# A nanobody interface on a PH domain-containing protein

The surface covered by the nanobody is made of β-strand residues, neighboring loops, a small part of a helix and both ends of the target chain. It mixes aromatic and aliphatic side chains with polar and acidic groups, and it belongs to a PH domain-containing protein from a Microscillaceae bacterium. All structures and effects on binding described here are computed from a prediction of the interface, not measured.

Target sequence: MEKIEFAYVNTFGFQKNENLFVFKLLGQDQEFYIALDNLAAKTWIVKIVQCYREYVNLSFVFDSQFQVINIIE

Starting nanobody (VHH): QVQLVESGGGSVQAGGSLRLSCAASGSSYIINVFGWFRQAPGKEREGVAALVASSGEAYYANSVKGRFTVSLDNAKNTVYLQMNSLKPEDTALYYCAAIARLRSAGRRGRRIAYWGQGTQVTVSA

Predicted complex (target, then binder):
């Protein structure tokens, strides 16, 4: 099941042992994930950090395992 | 401010079709992404479809893929949701949403989500 969200980023961090970037959206307890070996990971992480710093909304598309499929500005 | 006004909701039998419209206004703003969301009684709001305004690229929830189509009329600044093969589980209040920025702020402008009031879709068995 794909999940589409318009949201602000609340928190983020790396889980080195699992090769993951992990983040939460404002107002949600759900963790969302980006595998660091994903070819788009650098681009997506930059957008997330920018969204967090500048308090901007992004559009997120997630798969059924809460992994990012795409991030849209 | 972006104002979003939905229309086209109603009642239909399973297997039927409806077309939702959402007219956006606010000439000082550029809309980056349109979205359709829905909320059924006792459930959390869920994303149904999203459309990137600049490219026309569309995304759908798995539950509606192949049945729903989002589209944009740039001249009218109106986004549509064509809903075919409707099921009782599609019954919900459908919201139009947009992520927008001030035109004067450029590409780095703060992006804010705006929401419509919603239009009811009811699908009977």
């Amino acid at each position: 099941m794909e999940k589409i969200e318009f949201a602000y980023v609340n928190t983020f961090g790396f889980q080195k042992n699992e090769n993951l970037f992990v983040f939460k959206l404002l107002g949600q307890d759900q963790e969302f994930y980006i595998a660091l070996d994903n070819l788009a990971a650098k681009t997506w992480i930059v957008k997330i950090v920018q969204c967090y710093r500048e308090y901007v909304n992004l559009s997120f598309v997630f798969d059924s395992q809460f992994q990012v499929i795409n991030i849209i500005e | 401010q972006v104002q979003l006004v939905e229309s086209g909701g109603g009642s239909v039998q399973a297997g039927g079709s409806l077309r939702l419209s959402c007219a956006a206004s606010g000439s000082s703003y550029i809309i980056n992404v349109f979205g359709w969301f829905r909320q059924a009684p006792g459930k959390e709001r869920e994303g149904v479809a999203a459309l990137v305004a600049s490219s026309g690229e569309a995304y759908y929830a798995n539950s509606v893929k192949g049945r729903f189509t989002v589209s944009l009329d740039n001249a009218k600044n109106t986004v549509y949701l064509q809903m075919n093969s409707l099921k009782p589980e599609d019954t919900a209040l459908y919201y139009c949403a947009a992520i927008a920025r001030l035109r004067s702020a450029g590409r780095r402008g703060r992006r804010i989500a705006y929401w419509g009031q919603g239009t009811q879709v009811t699908v009977s068995a």

Numbering is sequential along each chain and follows no antibody scheme. At the start, binder Val33, Phe37, Ala97 and Ile99 gather around target Phe6. In CDR2, Val52 and Tyr59 rest against target Ile72, while in CDR3, Arg110 and Arg111 run along the target loop from Tyr55 to Asn57. Binder Lys65 and Arg111 form salt bridges with target Glu2 and Glu73, respectively.

Each trial mutates the working design, meaning the best binder so far, and is compared with it.

## Target Phe6 and Ile72

Trial 1 puts glycine in place of Val52 and leucine in place of Ala113, and the modelled interface improves. Ala113 only grazes target Asn57, whereas leucine lies against both Asn57 and Phe6. Gly52 gives up most of the valine's contact with target Ile72. Elsewhere, binder Ala50 meets Phe6, while Asn32 and Arg111 lose their packing against target Glu73. Fuller burial of the Phe6 ring is a plausible source of the gain, although neither mutation is tested alone. Both are carried forward.

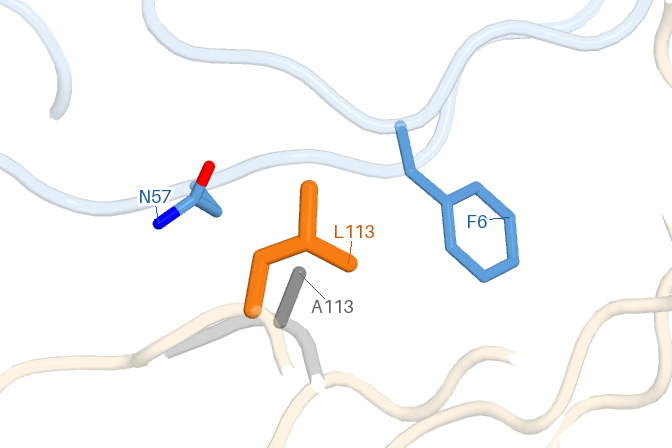
Leucine in place of Ala113 beside target Phe6 and Asn57, with the old side chain gray, the new one orange and target residues blue. These views use one predicted model apiece and draw its polar contacts as dashes; the text goes by what most predictions agree on, which may be fewer bonds.

Trial 2 introduces serine in place of Tyr59, valine in place of Ala97 and glutamine in place of Arg111. Predicted binding is far weaker, and the mutations are dropped. The variant has no reliable placement, so only the old contacts offer clues. Tyr59 covers target Val61, Asn70 and Ile72 and hydrogen-bonds to Asn70, a span that serine is probably too short to match. Valine may also crowd target Phe6, and glutamine may sit less well against target Val56.

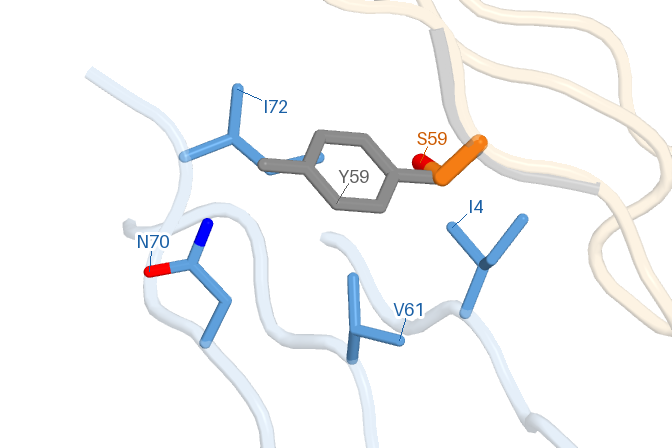
Serine in place of Tyr59, overlaid on the earlier pose, with target Ile4, Val61, Asn70 and Ile72.

## CDR1 and the rim at target Asn57 and Glu73

With phenylalanine in place of Tyr29 and leucine in place of Ile112, trial 3 leaves the prediction essentially unchanged. Neither aromatic residue at position 29 keeps a steady contact with the target, and either isomer at 112 merely brushes target Asn57. These conservative mutations at the periphery are not retained.

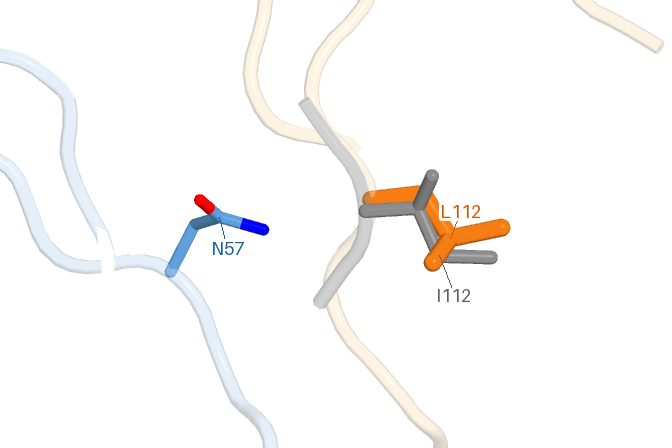
Leucine in place of Ile112 near target Asn57.

Trial 4 combines glutamine in place of Asn32, arginine in place of Phe34 and serine in place of Gly35, and is computed to be highly unfavorable. In the working design, Asn32 lies at the fringe of target Glu73, and Phe34 and Gly35 at the fringe of target Phe6. The variant's pose is uncertain. Added charge and polarity near that nonpolar ring could be costly, as could a change in the shape of CDR1.

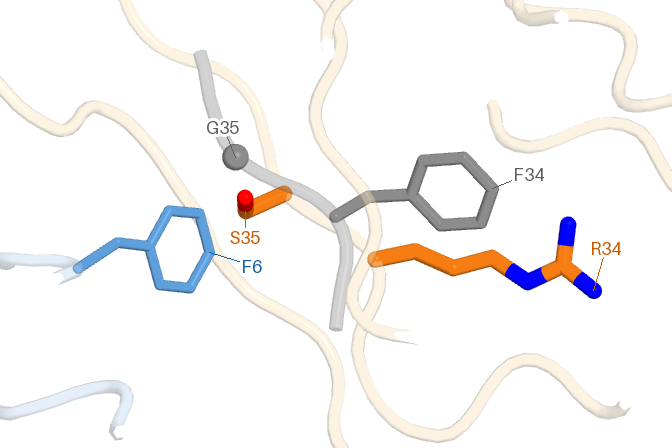
Serine in place of Gly35 and arginine in place of Phe34, with target Phe6.

In trial 5, arginine in place of Asn32 and histidine in place of Gly109 are neutral in silico. The arginine stays as marginal to target Glu73 as the asparagine, despite its complementary charge. His109 comes just within reach of target Val56, where glycine has no lasting contact. The working design stays as it is.

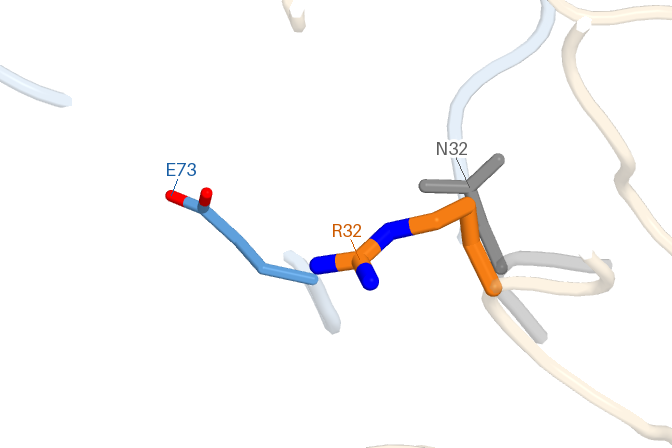
Arginine in place of Asn32 near target Glu73.

Trial 6 places asparagine in place of Gly52, glutamate in place of Arg111 and threonine in place of Ile112, and comes out far behind in the prediction. No dependable pose emerges. Of the original residues, Arg111 is the most engaged, leaning on target Val56 and pairing its backbone with that of target Asn57. Glutamate could in principle keep the backbone pairing, but it reverses the charge near acidic target Glu73, which may disfavor the arrangement.

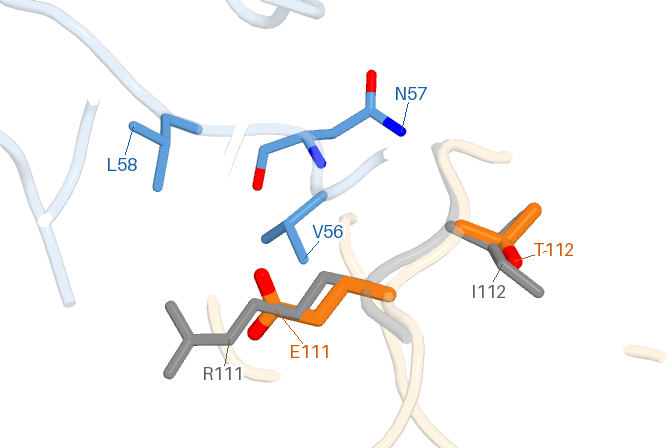
Glutamate in place of Arg111 and threonine in place of Ile112, overlaid on the earlier pose, with target Val56, Asn57 and Leu58.

Valine in place of Phe34 and histidine in place of Gly109 make little difference to predicted binding in trial 7, and are not kept. Position 34 still only skims target Phe6, position 109 finds no steady partner, and binder Ile99 loses contact with target Ser59. An aromatic ring at 34 thus appears dispensable, so its removal alone is unlikely to explain trial 4.

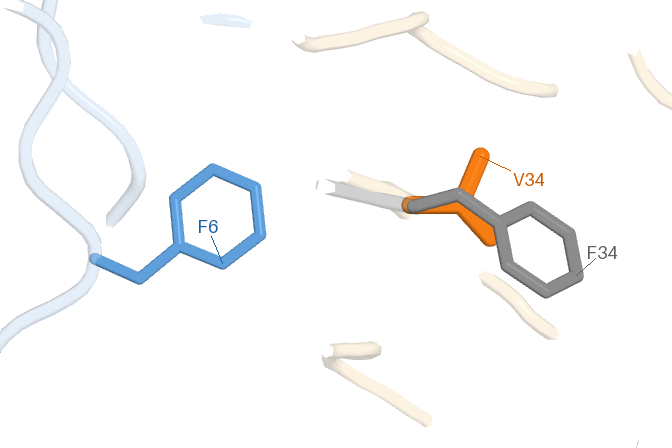
Valine in place of Phe34 near target Phe6.

## The pocket around target Phe6 and the adjoining loop

Trial 8, with threonine in place of Ala50 and phenylalanine in place of Arg111, underperforms severely in silico. Ala50 fits against target Ile4 and Phe6, where a branched, polar side chain may be hard to accommodate. Phenylalanine at 111 exchanges a flexible cation for a rigid ring beside target Val56. The variant cannot be positioned with confidence, and either mutation could be responsible.

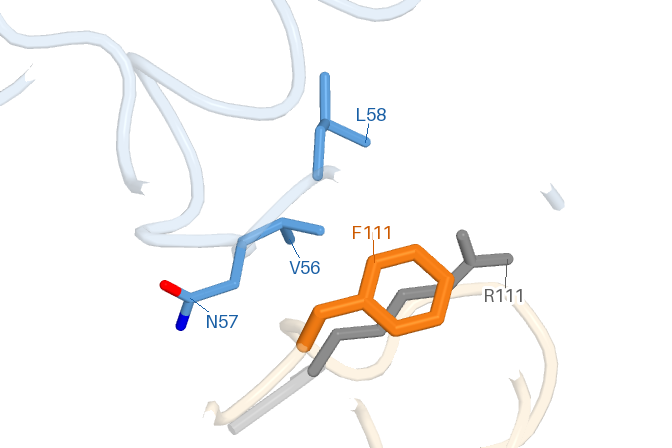
Phenylalanine in place of Arg111, overlaid on the earlier pose, with target Val56, Asn57 and Leu58.

Trial 9 tests asparagine in place of Ile112 and valine in place of Leu113, and the modelled interface deteriorates. Position 112 remains peripheral, and Val113 still meets target Phe6 and Asn57. However, binder Ala50 loses target Ile4 and Phe6, binder Asn62 shifts from target Met1 to Glu2, and binder Arg110 settles against target Tyr55. The shorter valine may seat the nanobody differently, loosening the enclosure of Phe6.

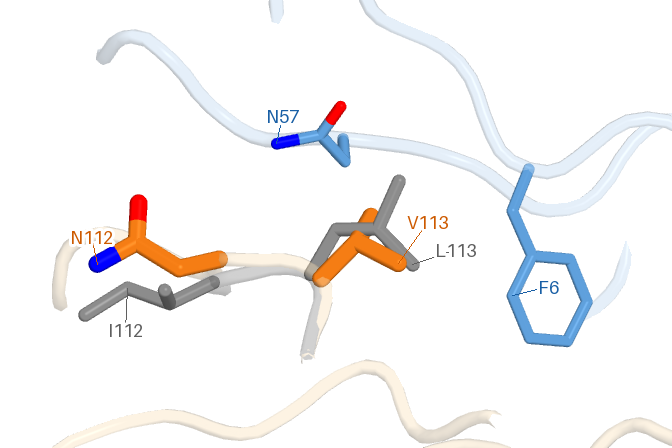
Valine in place of Leu113 and asparagine in place of Ile112, with target Phe6 and Asn57.

In trial 10, lysine in place of Asn32, isoleucine in place of Val33 and histidine in place of Ile112 give weaker predicted binding. Asn32 and Ile112 have only glancing contacts, but Val33 nestles among target Phe6, Ser59, Ile72 and Glu73. Even one additional carbon may be too much there, although the new pose is too uncertain to show it.

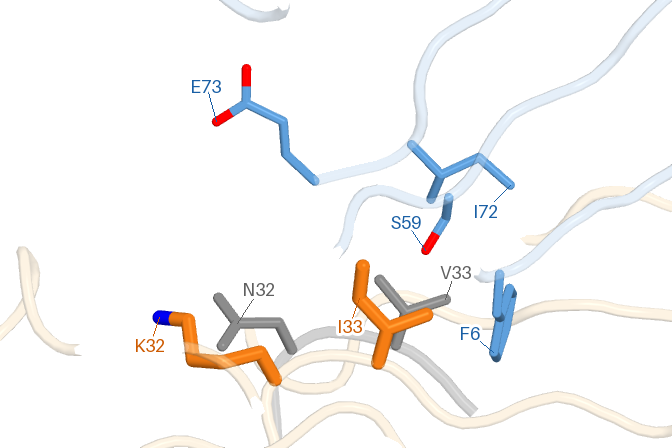
Isoleucine in place of Val33 and lysine in place of Asn32, with target Phe6, Ser59, Ile72 and Glu73.

Trial 11 pairs arginine in place of Asn32 with proline in place of Val33, a combination computed to be strongly unfavorable. It yields no trustworthy pose. Because the same arginine is tolerated in trial 5, proline is the likelier cause. It removes a backbone NH and constrains the chain just where valine reaches target Phe6 and Ile72.

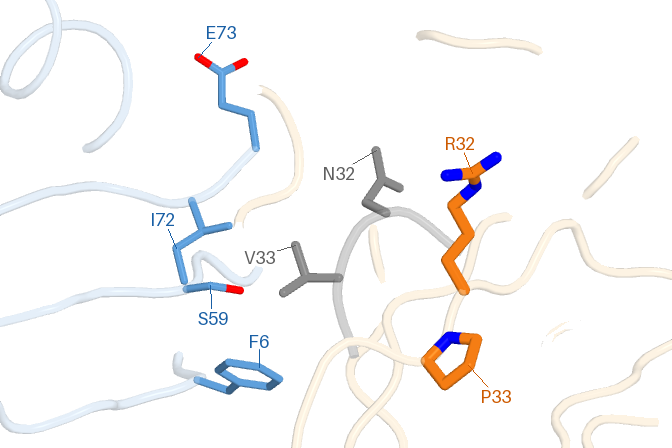
Proline in place of Val33 and arginine in place of Asn32, overlaid on the earlier pose, with target Phe6, Ser59, Ile72 and Glu73.

Trial 12 carries leucine in place of Asn32, leucine in place of Ile112 and methionine in place of Leu113, and comes out behind in the prediction. The contacts do not explain this: Met113 keeps target Phe6 and Asn57, and the other positions stay marginal. Since Leu112 is tolerated in trial 3, suspicion falls on the more flexible methionine or on a nonpolar residue beside target Glu73.

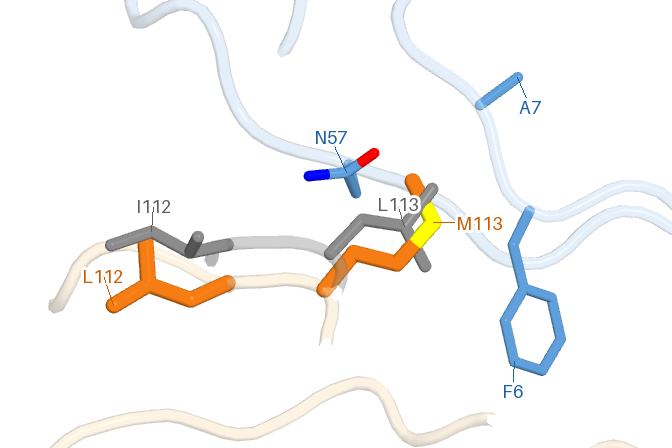
Methionine in place of Leu113 and leucine in place of Ile112, with target Phe6, Ala7 and Asn57.

With methionine in place of Phe34, lysine in place of Arg110 and histidine in place of Leu113, the modelled interface deteriorates sharply in trial 13. The new contacts cannot be assigned. Histidine brings a polar ring to the spot where leucine covers target Phe6, and lysine may not reproduce the hydrogen bond from Arg110 to the backbone of target Tyr55. Phe34 has little direct contact to lose.

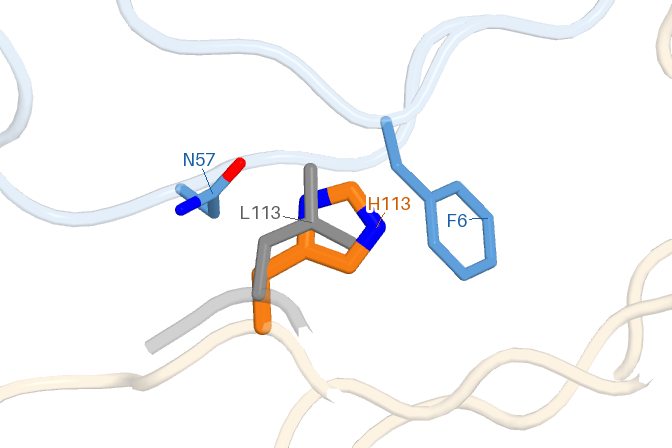
Histidine in place of Leu113 beside target Phe6 and Asn57.

Trial 14 sets lysine in place of Val33 and leucine in place of Ala97, and predicted binding is much weaker. Both original side chains are small and lie against target Phe6. Lysine would bring a charge into this largely nonpolar space, and leucine would need more room than alanine. With no settled pose for the variant, both explanations remain inferences.

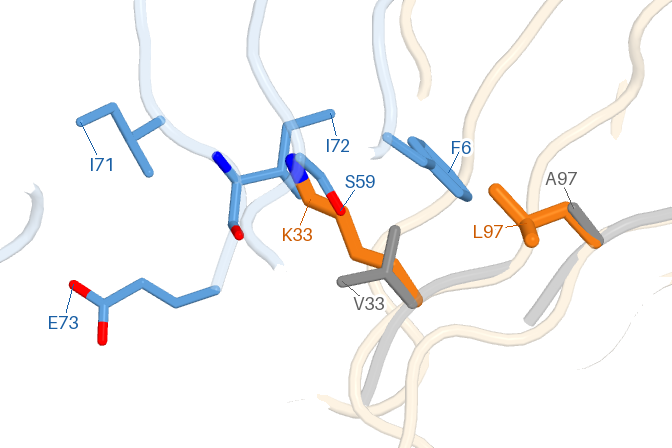
Lysine in place of Val33 and leucine in place of Ala97, overlaid on the earlier pose, with target Phe6, Ser59, Ile72 and Glu73.

## CDR3 against target Phe6 and Asn57 to Ser59

Phenylalanine in place of Ala50, asparagine in place of Ile99 and histidine in place of Arg110 are together computed to be unfavorable in trial 15. The binding geometry is unresolved. Phenylalanine may overfill the space by target Ile4 and Phe6, while asparagine puts an amide where Ile99 contacts target Phe6, Asn57, Leu58 and Ser59. Histidine may also fall short of the backbone of target Tyr55.

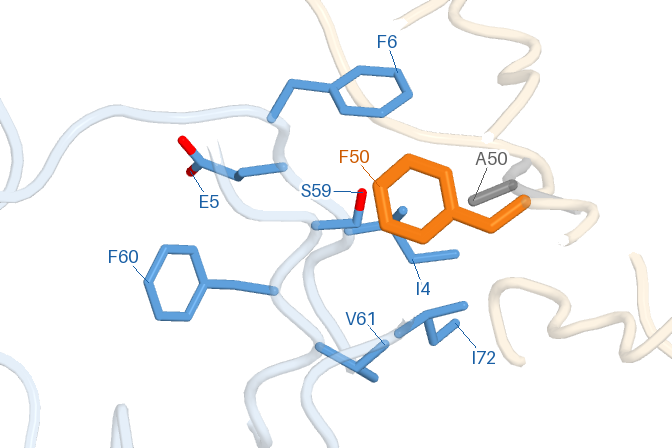
Phenylalanine in place of Ala50, with target Ile4, Phe6, Ser59, Val61 and Ile72.

Trial 16 brings arginine in place of Ile99, lysine in place of Arg111 and serine in place of Leu113, and falls far behind in the prediction. No convincing pose is found. Ile99 and Leu113 both present hydrocarbon to target Phe6, and a charged residue and a small polar one probably cover it poorly. Lysine preserves the charge at 111, but its own effect cannot be separated.

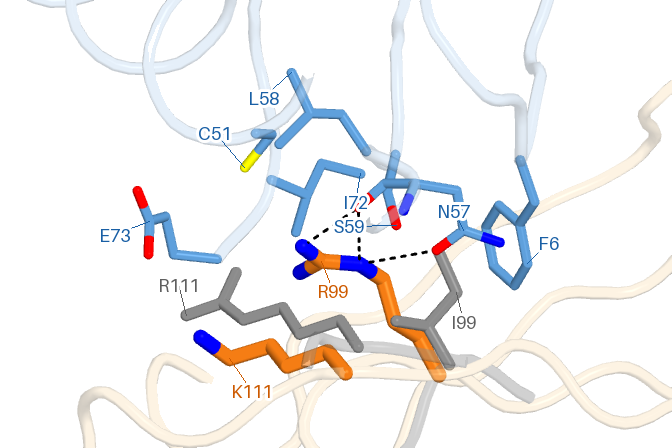
Arginine in place of Ile99 and lysine in place of Arg111, with target Phe6, Asn57, Leu58, Ser59 and Glu73.

In trial 17, phenylalanine in place of Ile112 and arginine in place of Leu113 underperform by a wide margin in silico. Ile112 is only loosely adjacent to target Asn57, whereas Leu113 helps shield target Phe6. A charge against that ring is the more obvious liability, though the pose is unreliable and added bulk at 112 may contribute. The working design is still the one from trial 1.

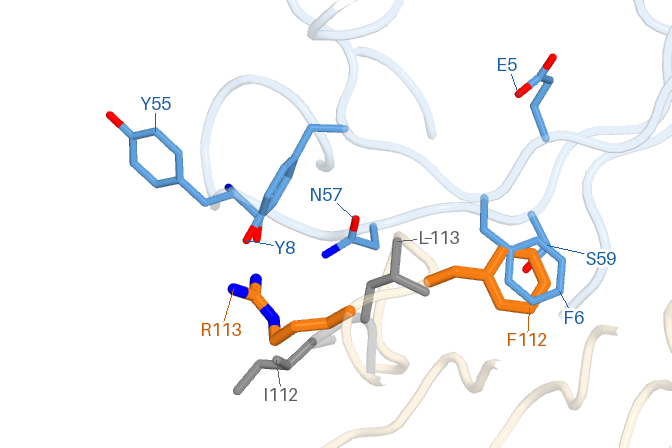
Phenylalanine in place of Ile112 and arginine in place of Leu113, overlaid on the earlier pose, with target Phe6, Tyr8, Tyr55 and Asn57.

Trial 18 combines arginine in place of Asn32, valine in place of Ile99 and leucine in place of Ala100, and predicted binding is far stronger. Arg32 turns a faint contact with target Glu73 into a hydrogen bond to its backbone. Val99 keeps target Phe6 but withdraws from Asn57, Leu58 and Ser59, and position 100 has no steady target contact before or after. Binder Arg110 gains a hydrogen bond to the backbone of target Glu54, and binder Arg111 gains bonds to the backbone and side chain of target Asn57. Packing is lost between binder Val33 and target Ser59, and between binder Tyr59 and target Asn70.

The smaller valine may leave room for Arg111 to engage the target, and Leu100 may influence the shape of CDR3. Arg32 brings no evident benefit in trial 5, so any contribution here probably depends on its neighbors. No single mutation can be credited, and all three enter the working design.

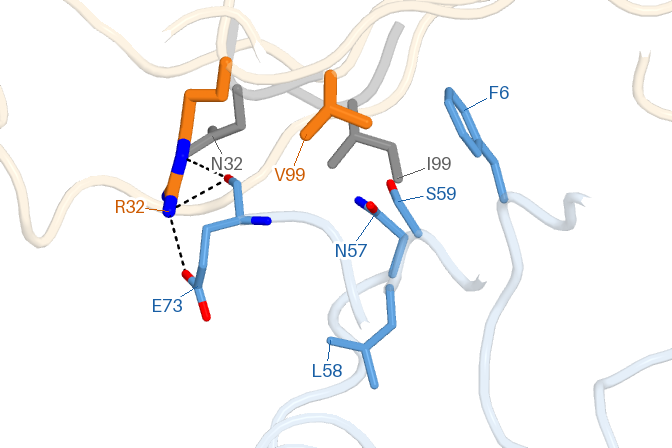
Valine in place of Ile99 and arginine in place of Asn32, with target Phe6, Asn57, Leu58, Ser59 and Glu73.

Trial 19 introduces tryptophan in place of Phe34, isoleucine in place of Gly52 and glutamine in place of Leu113, and the modelled interface deteriorates greatly. The variant lacks a well-defined pose and is discarded. Glutamine resembles leucine in size but offers an amide to target Phe6, which fits the other losses involving polar residues at 113. Extra bulk at 34 and 52, previously in light contact with target Phe6 and Ile72 respectively, may also matter.

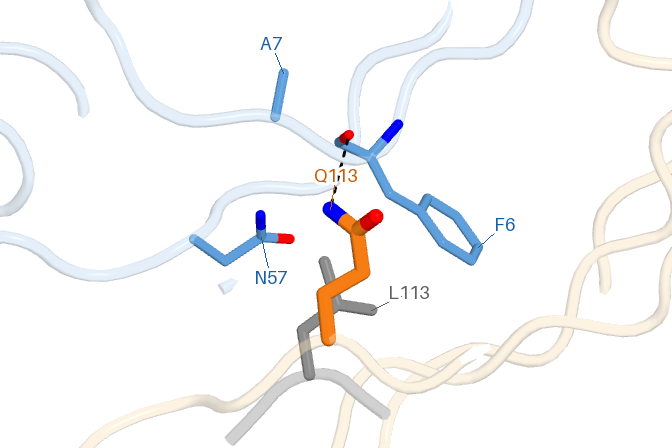
Glutamine in place of Leu113, with target Phe6, Ala7 and Asn57.

## The interface as a whole

The best design overall comes from trial 18 and differs from the start by Arg32, Gly52, Val99, Leu100 and Leu113. It far outperforms the starting nanobody in silico, although its interface is predicted with only moderate confidence.

Final sequence: QVQLVESGGGSVQAGGSLRLSCAASGSSYIIRVFGWFRQAPGKEREGVAALGASSGEAYYANSVKGRFTVSLDNAKNTVYLQMNSLKPEDTALYYCAAVLRLRSAGRRGRRILYWGQGTQVTVSA

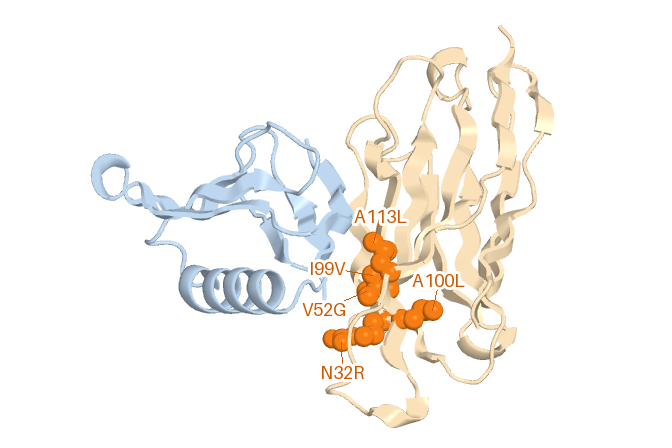
The final complex, with the target pale blue, the binder pale orange and side chains that differ from the start as orange spheres.

The predictions favor a close-fitting, nonpolar pocket around target Phe6. The binder builds it from compact side chains at Val33, Ala50, Ala97 and Val99, together with framework Phe37 and a leucine at 113. Beside this pocket, binder Tyr59 supplies a ring to cover target Val61 and Ile72 and a hydrogen bond to Asn70. Framework Asn62 rests against target Met1, and Lys65 pairs with target Glu2.

Around the rim, the predictions favor long hydrogen-bond donors that can reach the target's backbone. Binder Arg32 engages target Glu73, Arg110 engages target Glu54 and Tyr55, and Arg111 engages target Asn57, Ile72 and Glu73, as well as the Ser59 side chain. Phenylalanine at binder position 29, valine at 34, histidine at 109 and leucine at 112 appear tolerated but offer no predicted gain.

The predictions disfavor charged or polar residues at binder positions 33, 99 and 113, proline at 33, added bulk at 33, 50 and 97, and replacement of Tyr59, Arg110 or Arg111. Each of these cautions is inferred from mutations made in combination, and the most often repeated pattern is the predicted loss when the pocket around target Phe6 becomes more polar or more crowded.